The target is the SUKH-4 immunity protein from Actinocatenispora thailandica.

Target sequence: MFLANEGLPEQDLLVEYCDWQNVSSIDIGSNSFLSIGNAGDEILGIDTTTARVVAISRIDADIAYIASSVITFAALLEAFTRRYPFLPDKSGPDGFVHAADEFKSELQRIDASALSEDPGFWNDLLMDISIGDYCE

Starting nanobody, numbered sequentially like the target: EVQLQASGGGLVQAGGSLRLSCAASRSTFSVNLTGWYRQAPGKQRELVASIVLAVLTYYPDSVKGRFAISRDNAENTVYLQMNSLKPEDTAVYYCNTINYDGEQFWGQGTQVTVSS

Folding the sequences together gives this model.
């Protein structure tokens, strides 16, 4: 459920939101985006015509797809938060690969297009999980 | 199954105001984004306002400060308040919505004519 001031899950590992009063717009070519925070060093944006969620490079304005809608974005973040920290179920590096694969399956169920870009936002995160970077 | 009904168009003198409405046919209408577009003869359709999460609004420079989009969740209706209207605002106005699963719906257009 999305209300005016509580529509998105709190998150400080993957994304940081700006104050709602500081939301601004950014034009890239013929497309416009609402800037709502940061995804790492990139701008977290919402497409004003499709409601797709993207990351926008501050260096070259390249656009990386994150989610098909604000609701699917919230569900993807919730799935990450529920699974974090990503611990192996068995010893050795294969345990982290298994944890990443299970998360990958859930991402695909939530938003079939989330993994459409490789490299991409979720595929890069899955790689980092598979090598143990999100076990703490 | 969801039908949008845009209304409120008409003839108005320059400097006047109009309020357009975009109502869904069912009260359980779940909307992620509502957009208002306009199209004048011989021109491409252009976005004039968007509202996301009932609070995040966008306006292009051509209408910023004159148009205001708002959503009434109790009536499941989105409004476009148009003030200080100019002859160049003359167009057919359309609303669209994108629901929570990404499906897009368009309403029928409503004619706005601004006389000088």
């Amino acid at each position: 459920m999305f209300l005016a001031n509580e529509g998105l899950p709190e998150q400080d590992l993957l994304v940081e939101y700006c104050d709602w009063q500081n939301v601004s717009s950014i034009d890239i070519g013929s497309n416009s985006f609402l800037s709502i925070g940061n995804a790492g060093d990139e701008i977290l944006g919402i497409d004003t015509t499709t409601a797709r969620v993207v990351a926008i490079s501050r260096i070259d304005a390249d656009i990386a797809y994150i989610a098909s809608s604000v609701i699917t974005f919230a569900a993807l973040l919730e799935a990450f938060t529920r699974r974090y920290p990503f611990l192996p179920d068995k010893s050795g590096p294969d345990g982290f690969v298994h944890a990443a694969d299970e998360f990958k399956s859930e991402l695909q169920r939530i938003d079939a297009s989330a993994l459409s870009e490789d490299p991409g936002f979720w595929n890069d995160l899955l790689m980092d999980i598979s090598i143990g970077d999100y076990c703490e | 199954e969801v039908q949008l009904q845009a209304s409120g168009g008409g003839l108005v003198q320059a400097g006047g105001s109009l309020r357009l409405s975009c109502a869904a046919s069912r009260s359980t209408f779940s909307v992620n984004l509502t957009g208002w577009y306009r199209q004048a003869p011989g021109k491409q359709r252009e976005l004039v306002a968007s509202i996301v999460l009932a609070v995040l609004t966008y306006y292009p420079d051509s209408v910023k400060g004159r148009f205001a989009i708002s959503r009434d969740n109790a009536e499941n209706t989105v409004y476009l308040q148009m003030n200080s209207l100019k002859p160049e605002d003359t167009a057919v106005y359309y609303c669209n919505t994108i629901n929570y699963d990404g499906e897009q719906f368009w309403g029928q257009g409503t004619q706005v004519t601004v006389s000088s």

All structures and binding outcomes here are computed predictions, not measurements.

## Round 1: L33V + Y58A

L33V + Y58A shortened two binder side chains. Leu33 in CDR1 had rested on target Ala51, while Tyr58 in CDR2 had lain against target Ser25, Ser32 and Thr48 and hydrogen-bonded to Ser32. Predicted binding was weaker than for the starting design, which remained the parent. The variant could not be placed reliably. Removing a broad aromatic ring may have been costly, but the swaps were not tested separately.

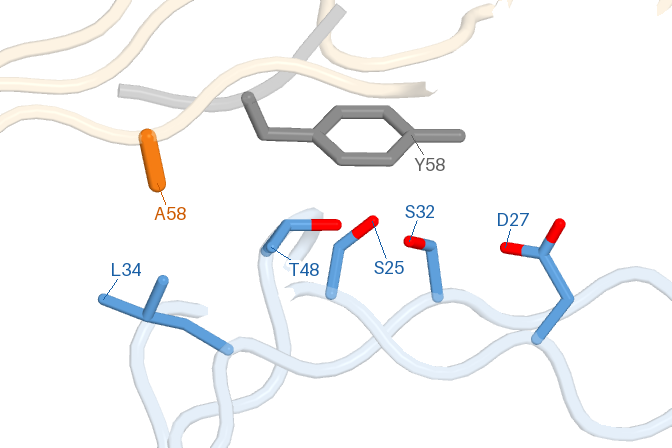
Y58A beside target Ser25, Ser32 and Thr48, with the old side chain gray, the new one orange and target residues blue. Here and below, any dashes link polar atoms that lie close in one sampled model; the description keeps to bonds found in a majority of the models.

## Round 2: L33D + Y58F

L33D + Y58F put a charge where the binder met target Ala51 and removed the hydroxyl that bonded to target Ser32. The modelled interface deteriorated, and both swaps were dropped. No dependable binding mode emerged. Aspartate is a poor partner for alanine's methyl group, which makes it a plausible cause.

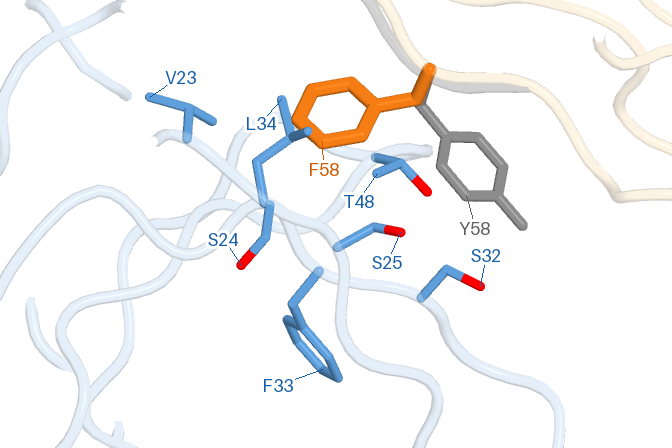
Y58F overlaid on the parent's pose, near target Ser25, Ser32, Leu34 and Thr48.

## Round 3: N32A + Y58F

N32A + Y58F paired the same hydroxyl removal with a smaller residue in CDR1, where binder Asn32 had only grazed target Ala51, Ser69 and Val70. This variant was inferior by the score and was set aside. Its placement was uncertain. Alanine gives up side-chain hydrogen bonding, though the loss could not be pinned on either swap.

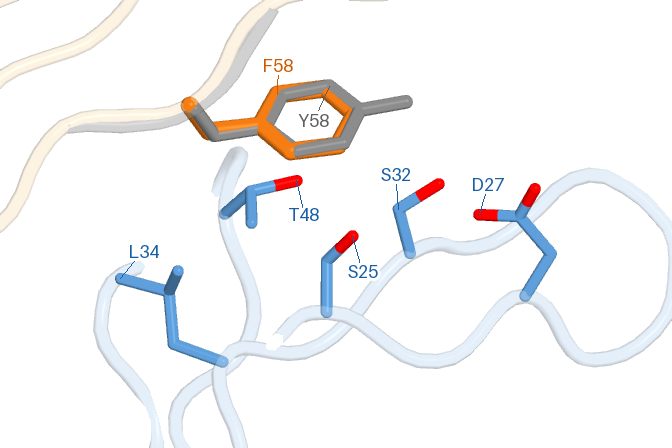
Y58F superimposed on the parent's pose, with target Ser25, Ser32 and Thr48.

## Round 4: V55F + I98R + Y100V

V55F + I98R + Y100V altered two binder loops. Val55 in CDR2 had no lasting contact, while in CDR3 Ile98 leaned on target Thr50 and Tyr100 on target Ile71. Predicted binding weakened, so the parent stayed. With no trustworthy pose to inspect, one can only suspect that a long, charged arginine suited Thr50 less than compact isoleucine, or that phenylalanine crowded CDR2.

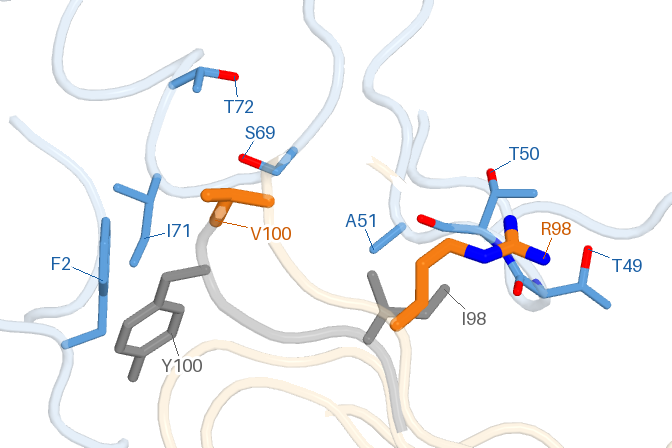
Y100V and I98R laid onto the parent's pose, near target Thr50 and Ile71.

## Round 5: V52P + L56R

V52P + L56R changed CDR2, where binder Val52 had brushed target Leu34 and Val70, and Leu56 had sat against target Val23. The pair was inferior by the score and went no further. The model found no convincing arrangement. Proline may have distorted the loop, or arginine may have brought charge to a nonpolar contact.

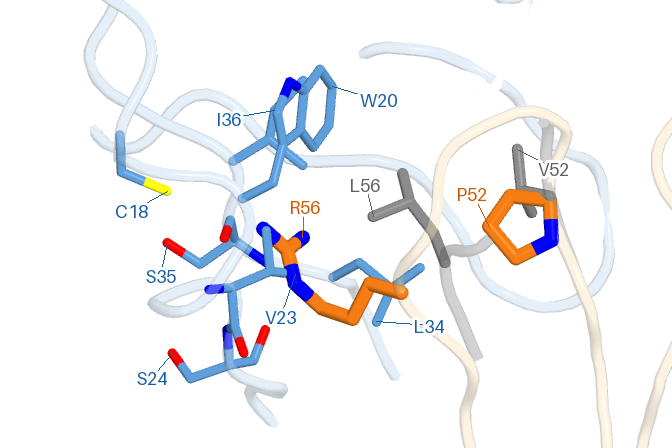
L56R and V52P overlaid on the parent's pose, near target Trp20, Val23 and Leu34.

## Round 6: N32Y + L53Y + Y100K

N32Y + L53Y + Y100K reworked the binder around the target's Val70–Ile71 helix. Asn32 had lightly touched Ala51, Ser69 and Val70, Leu53 had pressed on Val70, and Tyr100 had covered Ile71. The modelled interface deteriorated, leaving the starting design as parent. The binder's position was unresolved. The new rings may have been too bulky beside Val70.

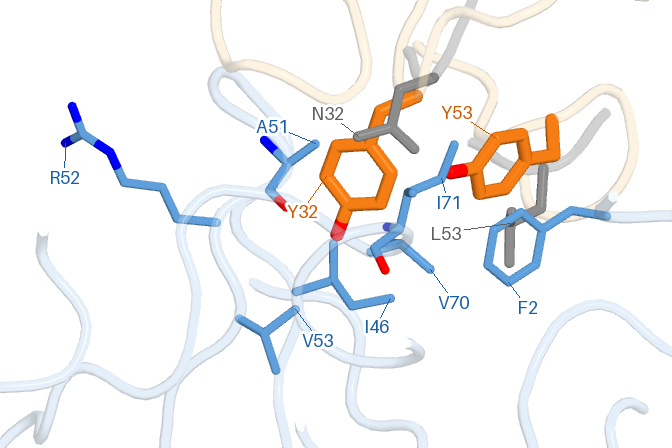
N32Y and L53Y superimposed on the parent's pose, around target Ala51, Val70 and Ile71.

## Round 7: A54K + V55S

A54K + V55S put polar residues at two CDR2 positions that had made no consistent target contact. Predicted binding was stronger, and this variant became the parent.

Binder Lys54 hydrogen-bonded to the backbone of target Asn5, and its own backbone bonded to target Glu6. Ser55 engaged Glu6 through both backbone and side chain. Binder Leu53 also settled against Glu6, and framework Leu47 against target Thr48. The loop had apparently gained an anchor on the target's N-terminal helix, where a carboxylate welcomes hydrogen-bond donors. The swaps share the credit.

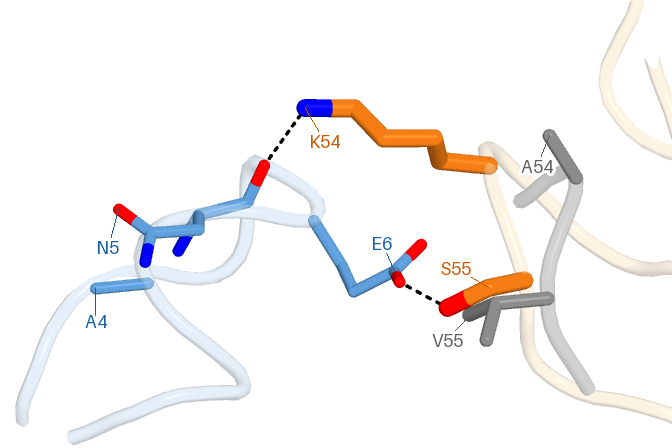
V55S and A54K beside target Ala4, Asn5 and Glu6.

## Round 8: N32E

N32E lengthened and charged a binder side chain that had been skimming target Ala51, Ser69, Val70 and Ile71. The modelled interface improved, and the swap was kept.

Glu32 lay against Ala51 and Val70 and hydrogen-bonded to the backbone of Val70 and Ile71. Binder Leu33 picked up target Thr50, while Leu47 lost its contact with Thr48. Glutamate probably reached backbone amides that asparagine was too short to use, as carboxylates often do at the start of a helix. Neither alanine nor tyrosine offers that combination of reach and charge.

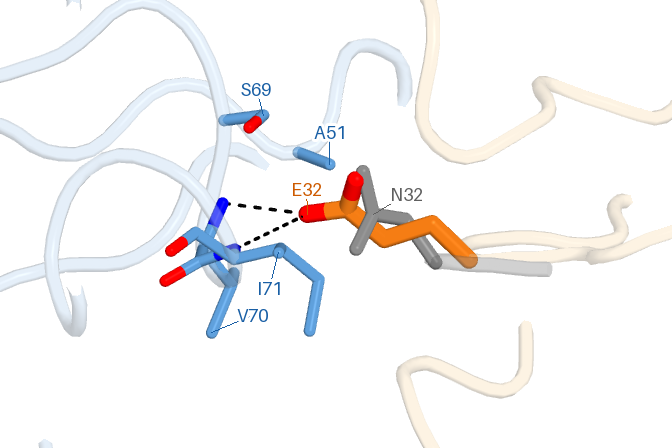
N32E with target Ala51, Ser69, Val70 and Ile71.

## Round 9: L53H + T57N

L53H + T57N changed CDR2 again. Binder Leu53 had been nestled against target Glu6 and Val70, whereas Thr57 had made only glancing contact with target Leu34. Predicted binding was far weaker, and both swaps were rejected. No credible pose remained. Leu53 had bridged two target helices, and a flat, polar ring probably filled that space poorly. This would fit the tyrosine variant of round 6, although neither round isolated the position.

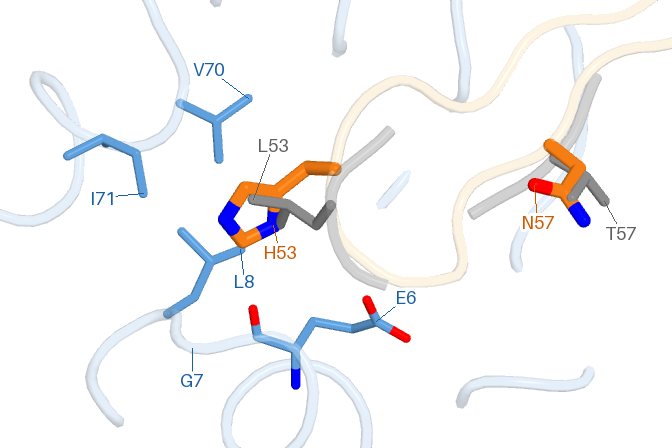
L53H and T57N laid onto the parent's pose, near target Glu6, Val70 and Ile71.

## Round 10: Y100R

Y100R replaced the CDR3 ring resting on target Ile71. The variant was about level by the score, so the parent was retained. Arg100 still lay on Ile71, presumably through its hydrocarbon stem, suggesting that a ring was unnecessary. Binder Leu33 traded target Thr50 for Thr48, and Glu32 slipped off Ala51.

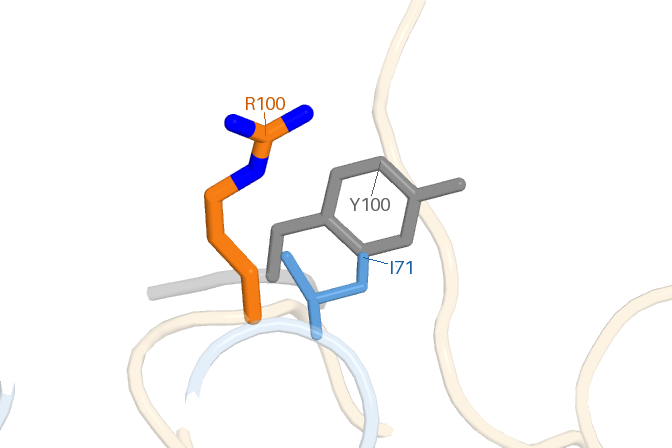
Y100R next to target Ile71.

## Round 11: F29E + Y58F + Q104E

F29E + Y58F + Q104E added acids at binder Phe29 in CDR1 and Gln104 in CDR3, neither in regular contact with the target. It also removed the Ser32-bonding hydroxyl from Tyr58, whose ring lay on target Ser25, Ser32 and Thr48. The result was superior by the score, and all three swaps were carried forward.

Phe58 kept the ring's contacts and added target Leu34, while binder Leu53 gained Ile71. Both glutamates stayed clear of the interface. Extra nonpolar packing may have helped, but no swap can be credited alone. The hydroxyl was dispensable here, so the losses in rounds 2 and 3 may have reflected the accompanying swaps or the earlier parent.

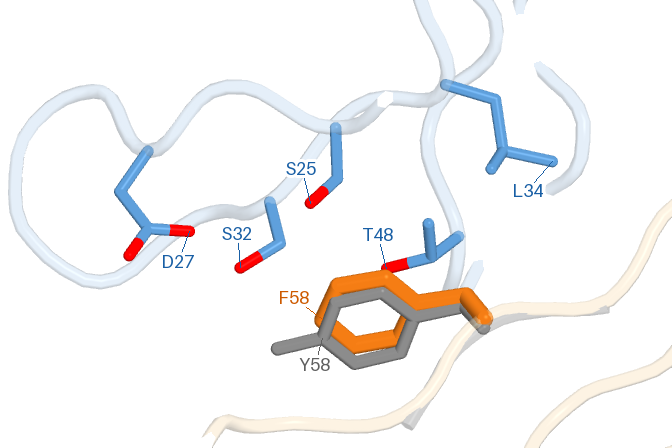
Y58F among target Ser25, Ser32, Leu34 and Thr48.

## Round 12: Y100E + D101F

Y100E + D101F changed binder Tyr100, which lay on target Ile71, and its neighbour Asp101, which had no stable contact. Predicted binding was essentially unchanged, and neither swap was adopted. Glu100 only brushed target Ser69 and Ile71, and Phe101 found no partner. Loosening the Ile71 contact at no evident cost suggested that position 100 contributed little.

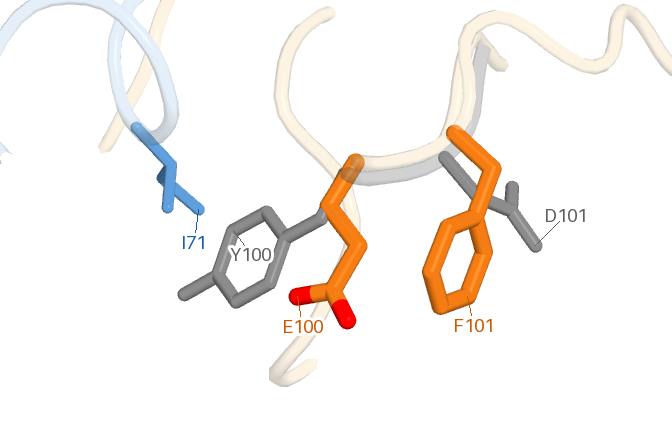
Y100E and D101F near target Ile71.

## Round 13: T28I + V52I

T28I + V52I introduced isoleucines in CDR1 and CDR2. Binder Thr28 had no persistent contact, and Val52 had lightly touched target Glu6, Leu34, Ile46 and Val70. The modelled interface improved, making this the new parent.

Ile52 extended those light contacts to target Asp47 and Thr48, while Ile28 remained out of contact. The extra carbon at position 52 may have filled a largely nonpolar hollow, but such faint contacts do not fully explain the gain.

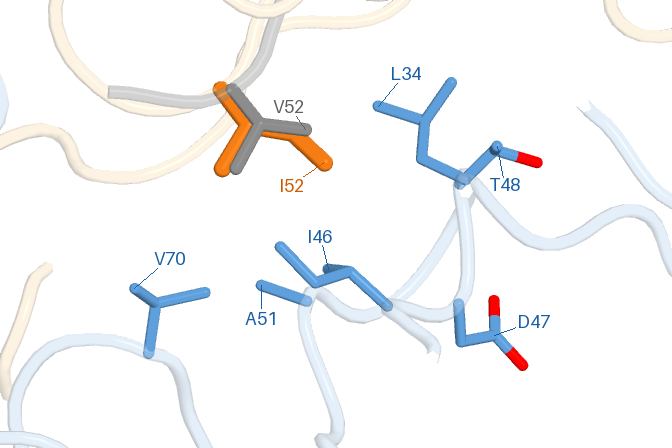
V52I surrounded by target Leu34, Ile46, Asp47, Thr48 and Val70.

## Round 14: V31A

V31A trimmed a CDR1 residue that had no sustained contact with the target. The modelled interface held steady, and the parent was kept. Ala31 was likewise unengaged, which probably explains the indifference. Binder Ile52 sat more firmly on target Ile46, without apparent benefit.

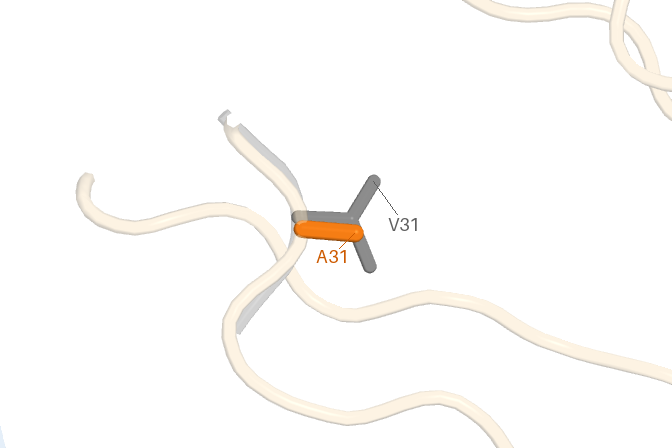
V31A, with no target residue close enough to be drawn.

## Round 15: Y100T

Y100T placed a small, branched side chain where the binder's ring met target Ile71. Predicted binding stayed about the same, and the swap was not taken up. Thr100 maintained the Ile71 contact, although binder Glu32 lost Ala51. As with arginine and glutamate, the position appeared tolerant.

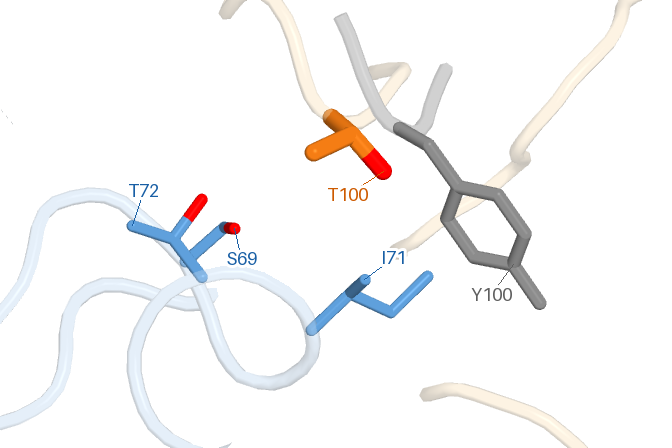
Y100T near target Ser69, Ile71 and Thr72.

## The best design and what the target wants

The best design came from round 13 and carried T28I + F29E + N32E + V52I + A54K + V55S + Y58F + Q104E. Its predicted binding was far stronger than the starting design's, and its interface was modelled with confidence.

Final sequence: EVQLQASGGGLVQAGGSLRLSCAASRSIESVELTGWYRQAPGKQRELVASIILKSLTFYPDSVKGRFAISRDNAENTVYLQMNSLKPEDTAVYYCNTINYDGEEFWGQGTQVTVSS

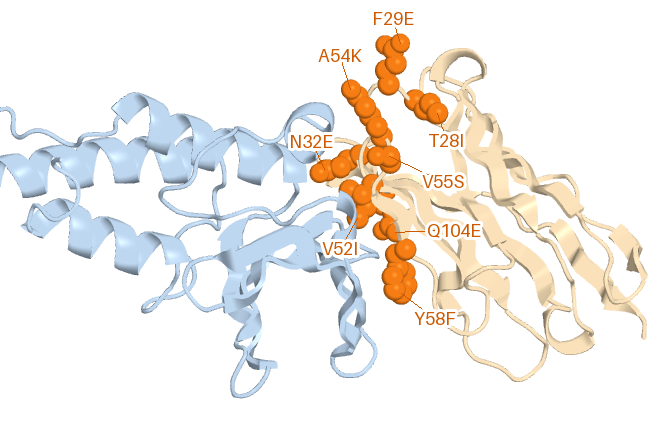
The final complex, with the target pale blue, the binder pale orange and side chains that differ from the start as orange spheres.

The predictions favor polar anchors on two target helices. Glutamate at binder position 32, the only swap to show a gain alone, bonded to the backbone of Val70 and Ile71. Lys54 and Ser55 together supplied hydrogen bonds to target Asn5 and Glu6.

Around these anchors, the predictions favor nonpolar packing. Binder Leu53 spanned target Glu6, Val70 and Ile71, and Phe58 covered Ser25, Ser32, Leu34 and Thr48 without needing a hydroxyl. Leu33 lay along target Thr49 to Ala51, Ile98 on Thr50, and Leu56 now on Leu3. Target Thr48 also met framework Leu47 and took a backbone hydrogen bond from binder Ser50. Isoleucine appeared to suit position 52, while positions 31 and 100 left room for variation.

The predictions discourage polar rings at binder position 53, alanine or tyrosine at 32, proline at 52, losing the ring at 58, shortening Leu33, and charge at 33, 56 or 98. Each of these came with other swaps, so the cautions remain inferences.